Changes to a minibinder against a zinc ribbon domain-containing protein

The starting design is an 83-residue minibinder that lays its first strand alongside a strand of its target, a zinc ribbon domain-containing protein from Pseudomonadota, and rests side chains on the neighbouring helices. Every structure and binding outcome described here is computed rather than measured.

Target sequence: MRDNTKRAKVLYLLKGVVFGNDGRALSPWHTTKKNGRRYRYYVPQRDAKEHAGASGLPRLPAAELESAVLDQLRALLRAPNLLGDMLPQAIKLDPTLDEAKITVAMTRLDAIWDQLFPAEQTRIVKLLVEKVIVSPNDLEVRLRANGIERLVLELRPEPVEQVEEAMA

Starting binder sequence: MSELEKILEELKNAKSEEELLEIADKHLDELFKNAKGEIVGISIRIKFDKKTGSYYGFAMIEYENMSVIVPRMNFLKSKKLSR

Binder I42, I44, I46 and F48 make backbone hydrogen bonds with target L143, V141, L139 and N137, respectively. The isoleucines also reach helical target residues, including A68, Q72 and L82. On the strand's other face, binder S43, R45 and K47 meet target R142, E140 and D138. Each variant is made from, and compared with, the best design so far, called the parent sequence.

The first change is G57T, in the binder's second strand, where glycine only grazes target Q72. The binder with G57T should bind more avidly than the parent sequence. Threonine settles against Q72 and the pose shifts, suggesting that the side chain fills a space glycine leaves open. Threonine also generally suits strands. G57T is carried forward.

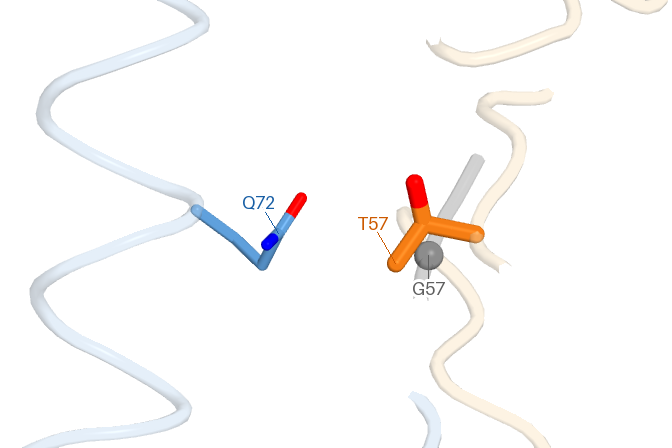
G57T beside target Q72, with the old side chain gray, the new one orange and target residues blue. Only one of the repeated predictions is pictured each time, with dashes for its possible hydrogen bonds; the text counts only contacts that most of the models share.

F32I/K47S changes a second-helix phenylalanine that brushes target D85 and a lysine that forms a salt bridge with target D138. Against the parent sequence, this variant loses on predicted affinity. Binder I32 has no stable contact, and S47 scarcely reaches target N137 and D138. Losing the charge pair may matter, although the two changes cannot be separated.

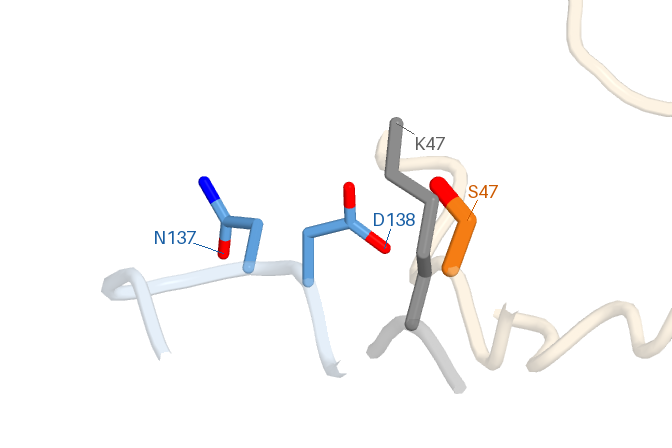
K47S with target N137 and D138.

E38Q/K50Q alters two loop residues: E38 lies against target Q89 and pairs with target K92, while K50 grazes target N137. Predicted binding for this variant comes out level with the parent sequence, which is retained. Binder Q38 rests on target P88 instead, and Q50 stays marginal. The salt bridge to K92 appears dispensable, as exposed charge pairs often are.

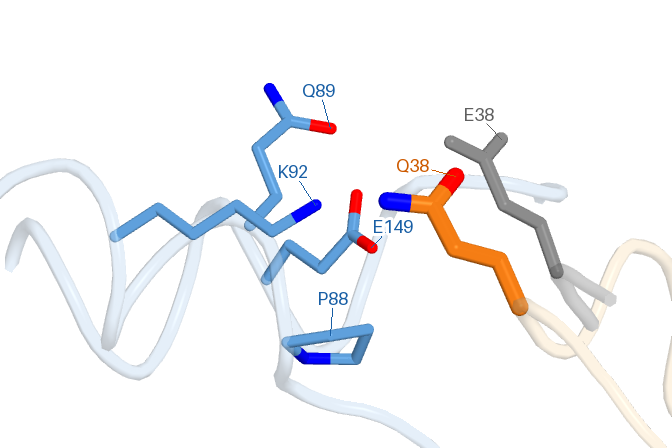
E38Q with target P88, Q89, K92 and E149.

S82L replaces a serine in the binder's tail that has no lasting target contact. The binder with S82L should bind about as avidly as the parent sequence. The pose shifts and binder F32 meets target N81, but the leucine finds no steady partner, so it probably buries little surface. The change is not kept.

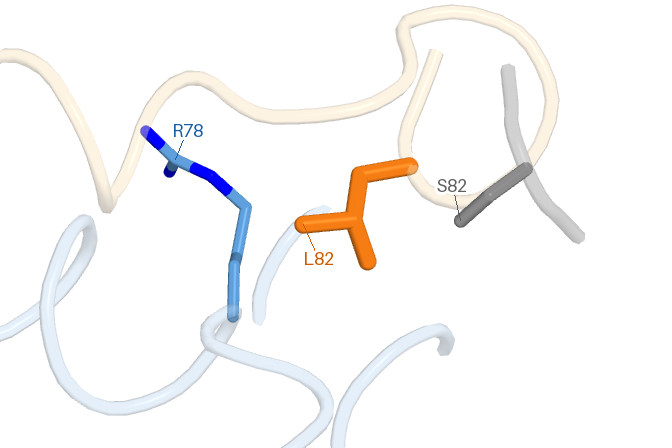
S82L near target R78, with the old binder laid onto the new pose.

I46F/K47H/F48N/K79W changes the end of the first strand and the tail. In the parent sequence, I46 contacts target A68, Q72 and L139, K47 pairs with target D138, F48 bonds to the target N137 backbone, and K79 is free. The variant loses heavily on predicted affinity. The backbone bonds at 46 and 48 survive a shift in pose, but binder F46 misses target A68, H47 lacks the salt bridge, and W79 stays unengaged. A bulky ring and a lost charge are plausible contributors.

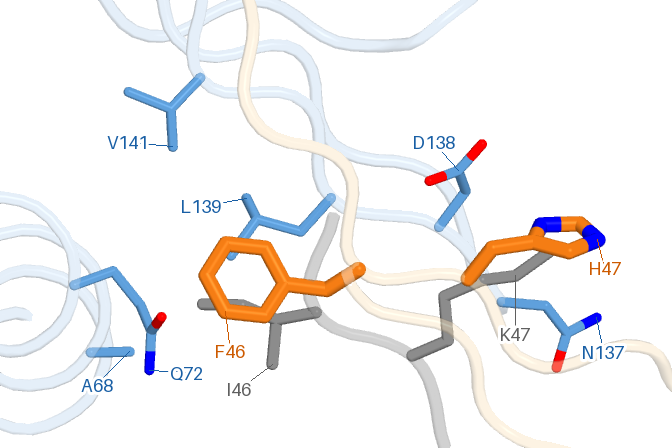
I46F and K47H with target A68, Q72, N137, D138, L139 and V141.

M73L changes a binder loop methionine that has no consistent contact in the current parent sequence. For binding, the computed result is parity, and the change is set aside. Leucine reaches target Q72 and A75, while binder L76 replaces F75 against target A79. Binder K77 also approaches the like-charged target R78, which may offset the added packing.

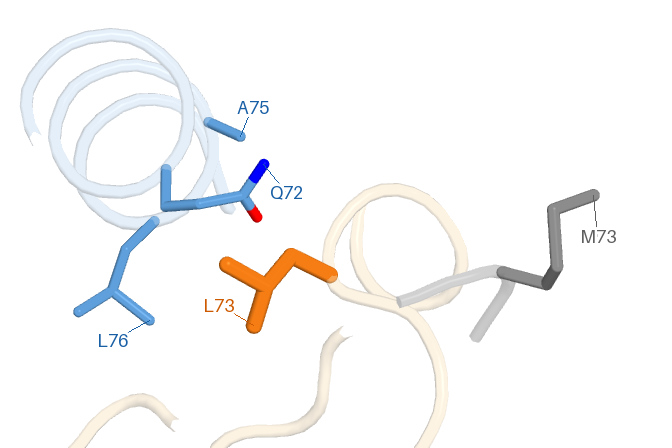
M73L with target Q72, A75 and L76, the old binder superposed on the new pose.

F48K replaces the strand residue whose backbone bonds to target N137. The binder with F48K is expected to hold the target about as tightly as the parent sequence, which stays in place. Lysine keeps that bond and adds packing against N137. Because the hydrogen bond uses main-chain atoms, it seems not to need the aromatic ring.

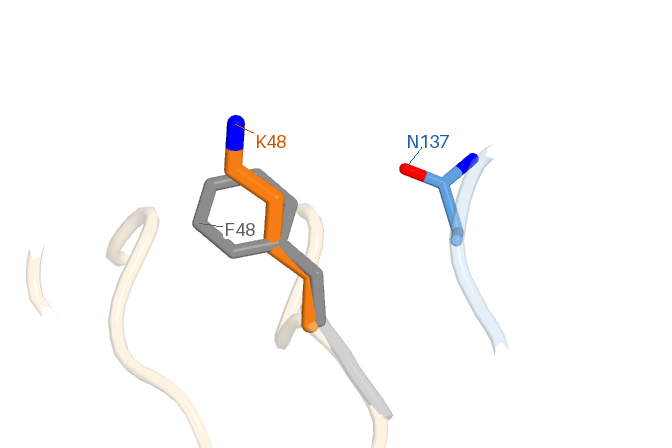
F48K beside target N137.

Next is S43H/R45L/I46M/S78D. Binder S43 touches target E140 and R142, R45 pairs with target D138 and lies on E140, I46 spans target A68, Q72 and L139, and S78 skims target N81. The variant ties with the parent sequence on predicted affinity and is not adopted. Histidine gains a hydrogen bond to target E140, leucine keeps the packing without the salt bridge, methionine retains only target L139, and aspartate has no stable contact. Gains may balance losses, or these contacts may individually matter little.

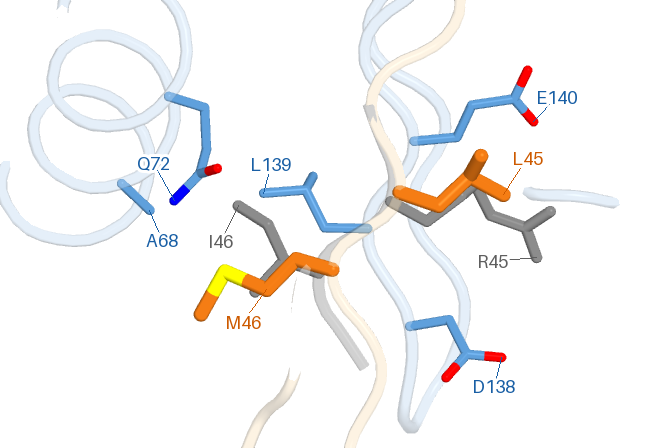
I46M and R45L with target A68, Q72, D138, L139 and E140.

E38P/Y63I replaces the glutamate beside target Q89 and K92, along with a second-strand tyrosine that hydrogen-bonds to target D85. Modelled binding shows a large loss relative to the parent sequence. The pose moves, leaving binder I63 against target L93 and P38 just brushing it. Since glutamine at 38 is tolerated, the missing salt bridge is a weak explanation. The lost tyrosine hydroxyl or proline's constraint on the loop is more likely.

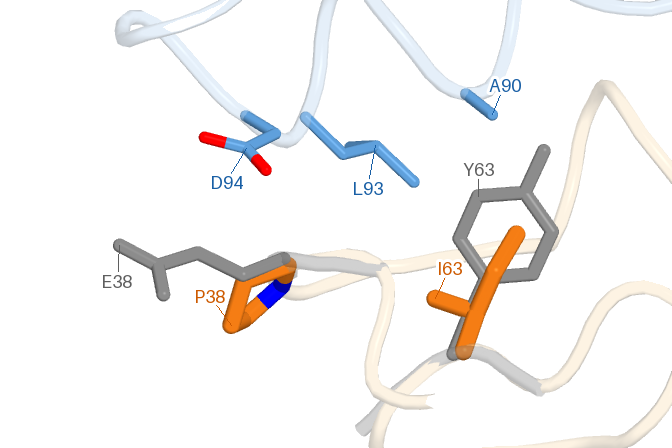
Y63I and E38P with target A90, L93 and D94, the old binder laid onto the new pose.

I44E/R45A changes the middle of the first strand, where I44 touches target Q72 and bonds to the V141 backbone, and R45 engages target D138 and E140. This binder should bind far less avidly than the parent sequence. No reliable pose emerges, so new contacts cannot be read. Glutamate probably fits poorly in a largely nonpolar site, where burying charge is costly, though R45A may contribute.

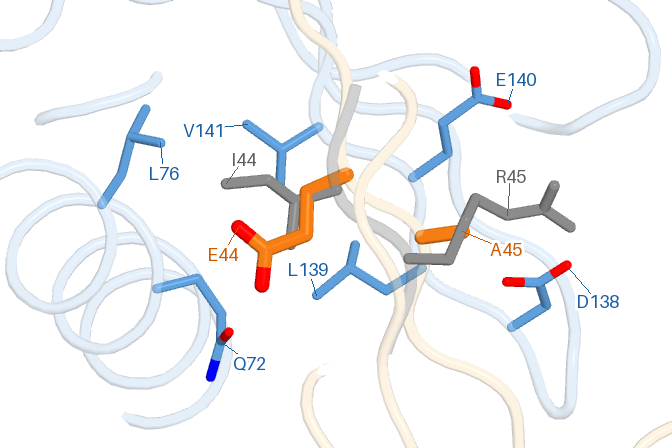
I44E and R45A laid onto the earlier pose, with target Q72, L76, D138, L139, E140 and V141.

F32I/I42D/R45K/I46L replaces I42, which nestles against target L82 and L143. It also alters F32 near target D85, R45 at target D138 and E140, and I46 at target A68, Q72 and L139. Against the parent sequence, the variant loses badly on predicted affinity. Its placement on the target is uncertain. Aspartate between leucines is the most obvious chemical mismatch, but it is only one of four changes.

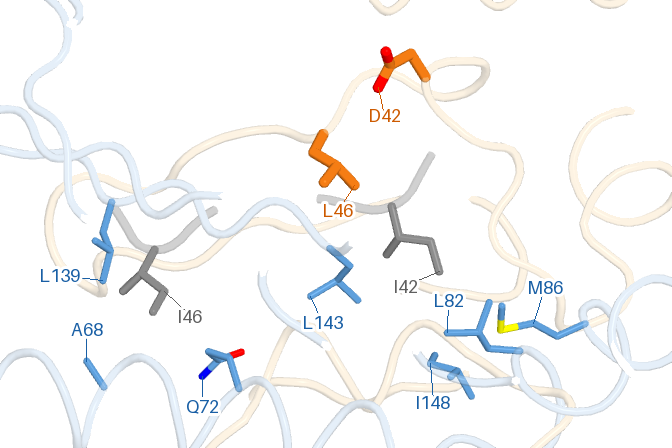
I46L and I42D laid onto the earlier pose, with target A68, Q72, L82, M86, L139, L143 and I148.

In I39R/R45P, the original loop isoleucine rests on target M86 and bonds through its backbone to target Q89, while the original arginine pairs with target D138. The computed result is a loss of binding relative to the parent sequence. Binder R39 keeps target M86, bonds to the target A145 backbone and pairs with target E149. Binder P45 makes only glancing contact, and the F48 backbone switches from target N137 to D138. Proline may distort the strand enough to outweigh the new contacts.

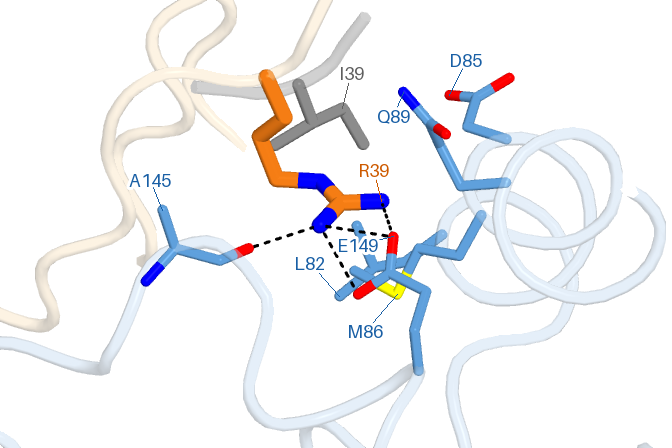
I39R with target L82, D85, M86, Q89, A145 and E149.

E38W/I39D/I44L/F48L changes the loop facing target M86, Q89 and K92, plus the strand residues bonded to target V141 and N137. The resulting binder is expected to bind much more weakly than the parent sequence. It cannot be placed with confidence, so contacts offer no explanation. A charge beside target M86 or a different side-chain shape at binder position 44 could be involved.

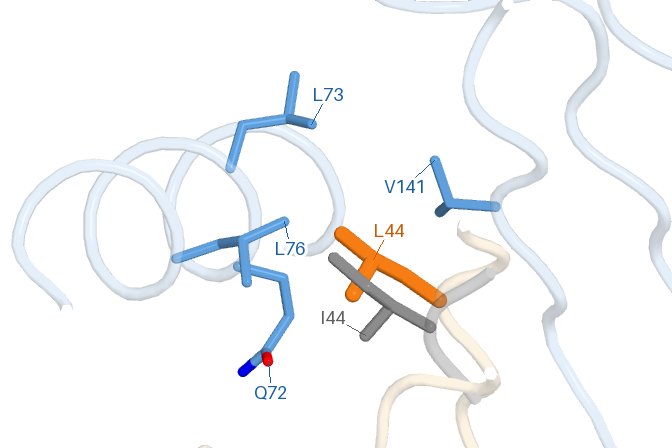
I44L with target Q72, L73, L76 and V141.

S43Y/F48N replaces the serine lying on target E140 and R142 and the phenylalanine bonded to target N137. The variant falls behind the parent sequence on predicted affinity. Tyrosine keeps only R142, asparagine preserves the backbone bond, and binder K50 now leans on target N137. Histidine at 43 and lysine at 48 both appear in tied variants, so neither original residue seems essential, and the contacts leave this loss largely unexplained.

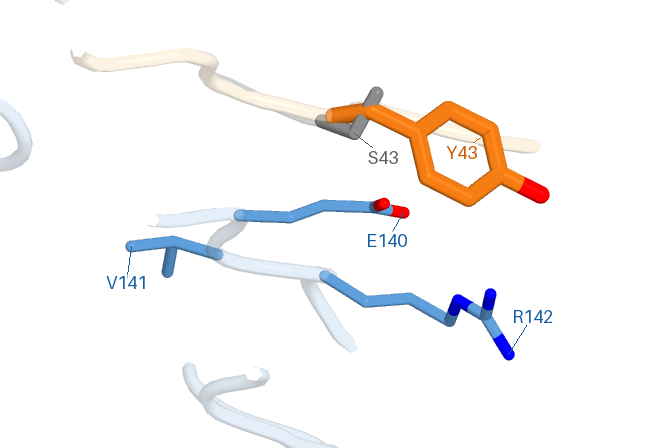
S43Y with target E140, V141 and R142.

G41E/M73L/F75P/S82L changes the start of the first strand and three places in the long terminal loop. Of the old residues, only F75 has a steady contact, with target A79. Predicted binding shows a gain over the parent sequence. In a shifted pose, binder E41 forms a salt bridge with target R142, binder L73 rests on target Q72 while P75 grazes it, and binder L82 lies across target N137, D138 and L139. Binder I44 also regains target L73 and L76.

M73L and S82L each tie when tried alone, so the gain presumably needs G41E, F75P or a combined effect. One possibility is that proline redirects the loop and brings the tail leucine to a surface it can cover. All four changes join G57T in the parent sequence.

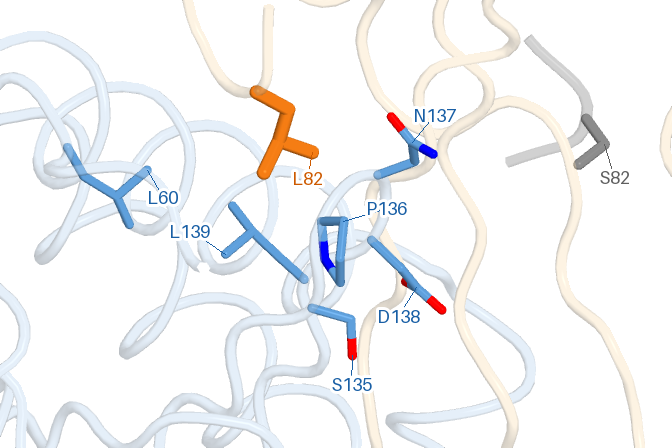
S82L with target L60 and S135 through L139, the old binder laid onto the new pose.

K50E reverses the charge of a binder loop residue that now lies against target N137. The binder with K50E should bind about as avidly as the parent sequence. Glutamate and binder R83 both gain hydrogen bonds to N137, but packing is lost elsewhere, including binder K80 against target E64. These effects may cancel, and the change is dropped.

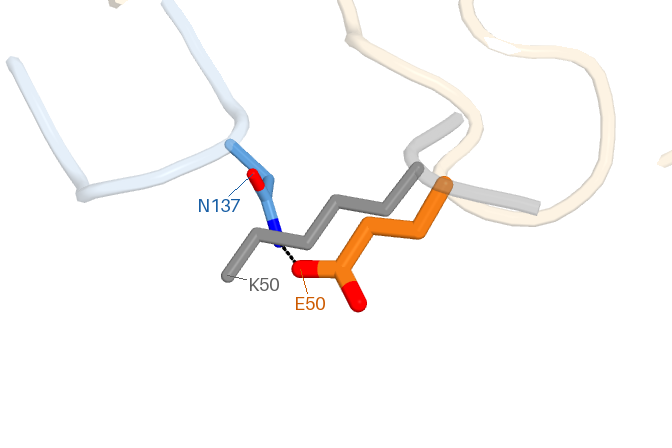
K50E beside target N137.

F32Y/N74A changes the helix residue now resting on target N81 and a loop asparagine that bonds to target D71 and Q72 and touches target A75. Against the parent sequence, the variant wins on predicted affinity. Tyrosine stays on N81, alanine packs against D71 while keeping its backbone bond to Q72, and binder L73 gains target L76. A smaller side chain may let the loop sit closer, though neither change is tested alone. Both are carried forward.

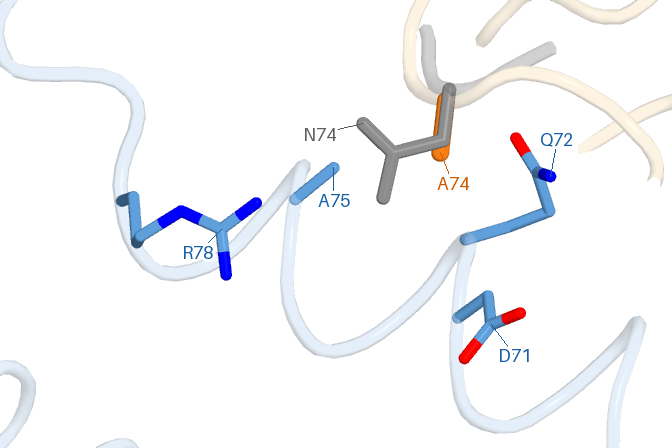
N74A with target D71, Q72, A75 and R78.

I44V/L76K shortens the isoleucine surrounded by target Q72, L73, L76 and V141, and replaces a loop leucine that rests on target A68. The modelled result is a large loss of binding relative to the parent sequence. Valine keeps the backbone bond but packs only against Q72, lysine has no lasting contact, and binder L73 and A74 lose their packing on target Q72 and D71. An underfilled pocket, a loosened loop or both could be responsible.

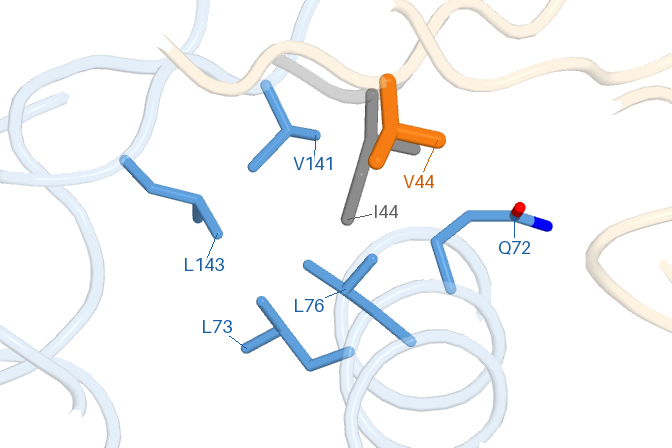
I44V with target Q72, L73, L76, V141 and L143.

The best design overall carries F32Y/G41E/G57T/M73L/N74A/F75P/S82L. It is predicted to bind far better than the starting design, and its interface is modelled with confidence.

Final binder sequence: MSELEKILEELKNAKSEEELLEIADKHLDELYKNAKGEIVEISIRIKFDKKTGSYYTFAMIEYENMSVIVPRLAPLKSKKLLR

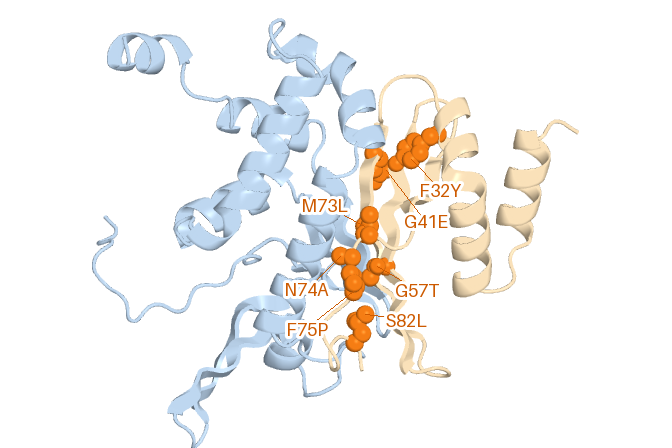
The whole final complex, with the target pale blue, the binder pale orange and side chains that differ from the start as orange spheres.

Against this target, the predictions favor a binder strand that pairs with target N137 through L143 and turns nonpolar side chains toward the helices. Isoleucine is the best-supported choice at binder positions 42 and 44: every variant replacing either fares far worse, though always with other changes present. Position 46 can accept methionine in at least one combination, and 48 accepts lysine. On the polar face, the favored design places glutamate at 41 opposite target R142 and basic residues at 45 and 47 near target D138, although the charge at 45 appears negotiable.

Around the strand, the predictions favor threonine at 57 against target Q72, and retaining isoleucine at 39 and tyrosine at 63 near target D85. They also favor a terminal loop that lies along the target, with leucines at binder positions 73, 76, 81 and 82, supported as a group by A74 and P75 and accompanied by Y32 in the helix. The changes to avoid, inferred from combined variants, are acidic residues at 39, 42 or 44, proline within the pairing strand, and smaller or charged side chains where nonpolar ones already fit closely.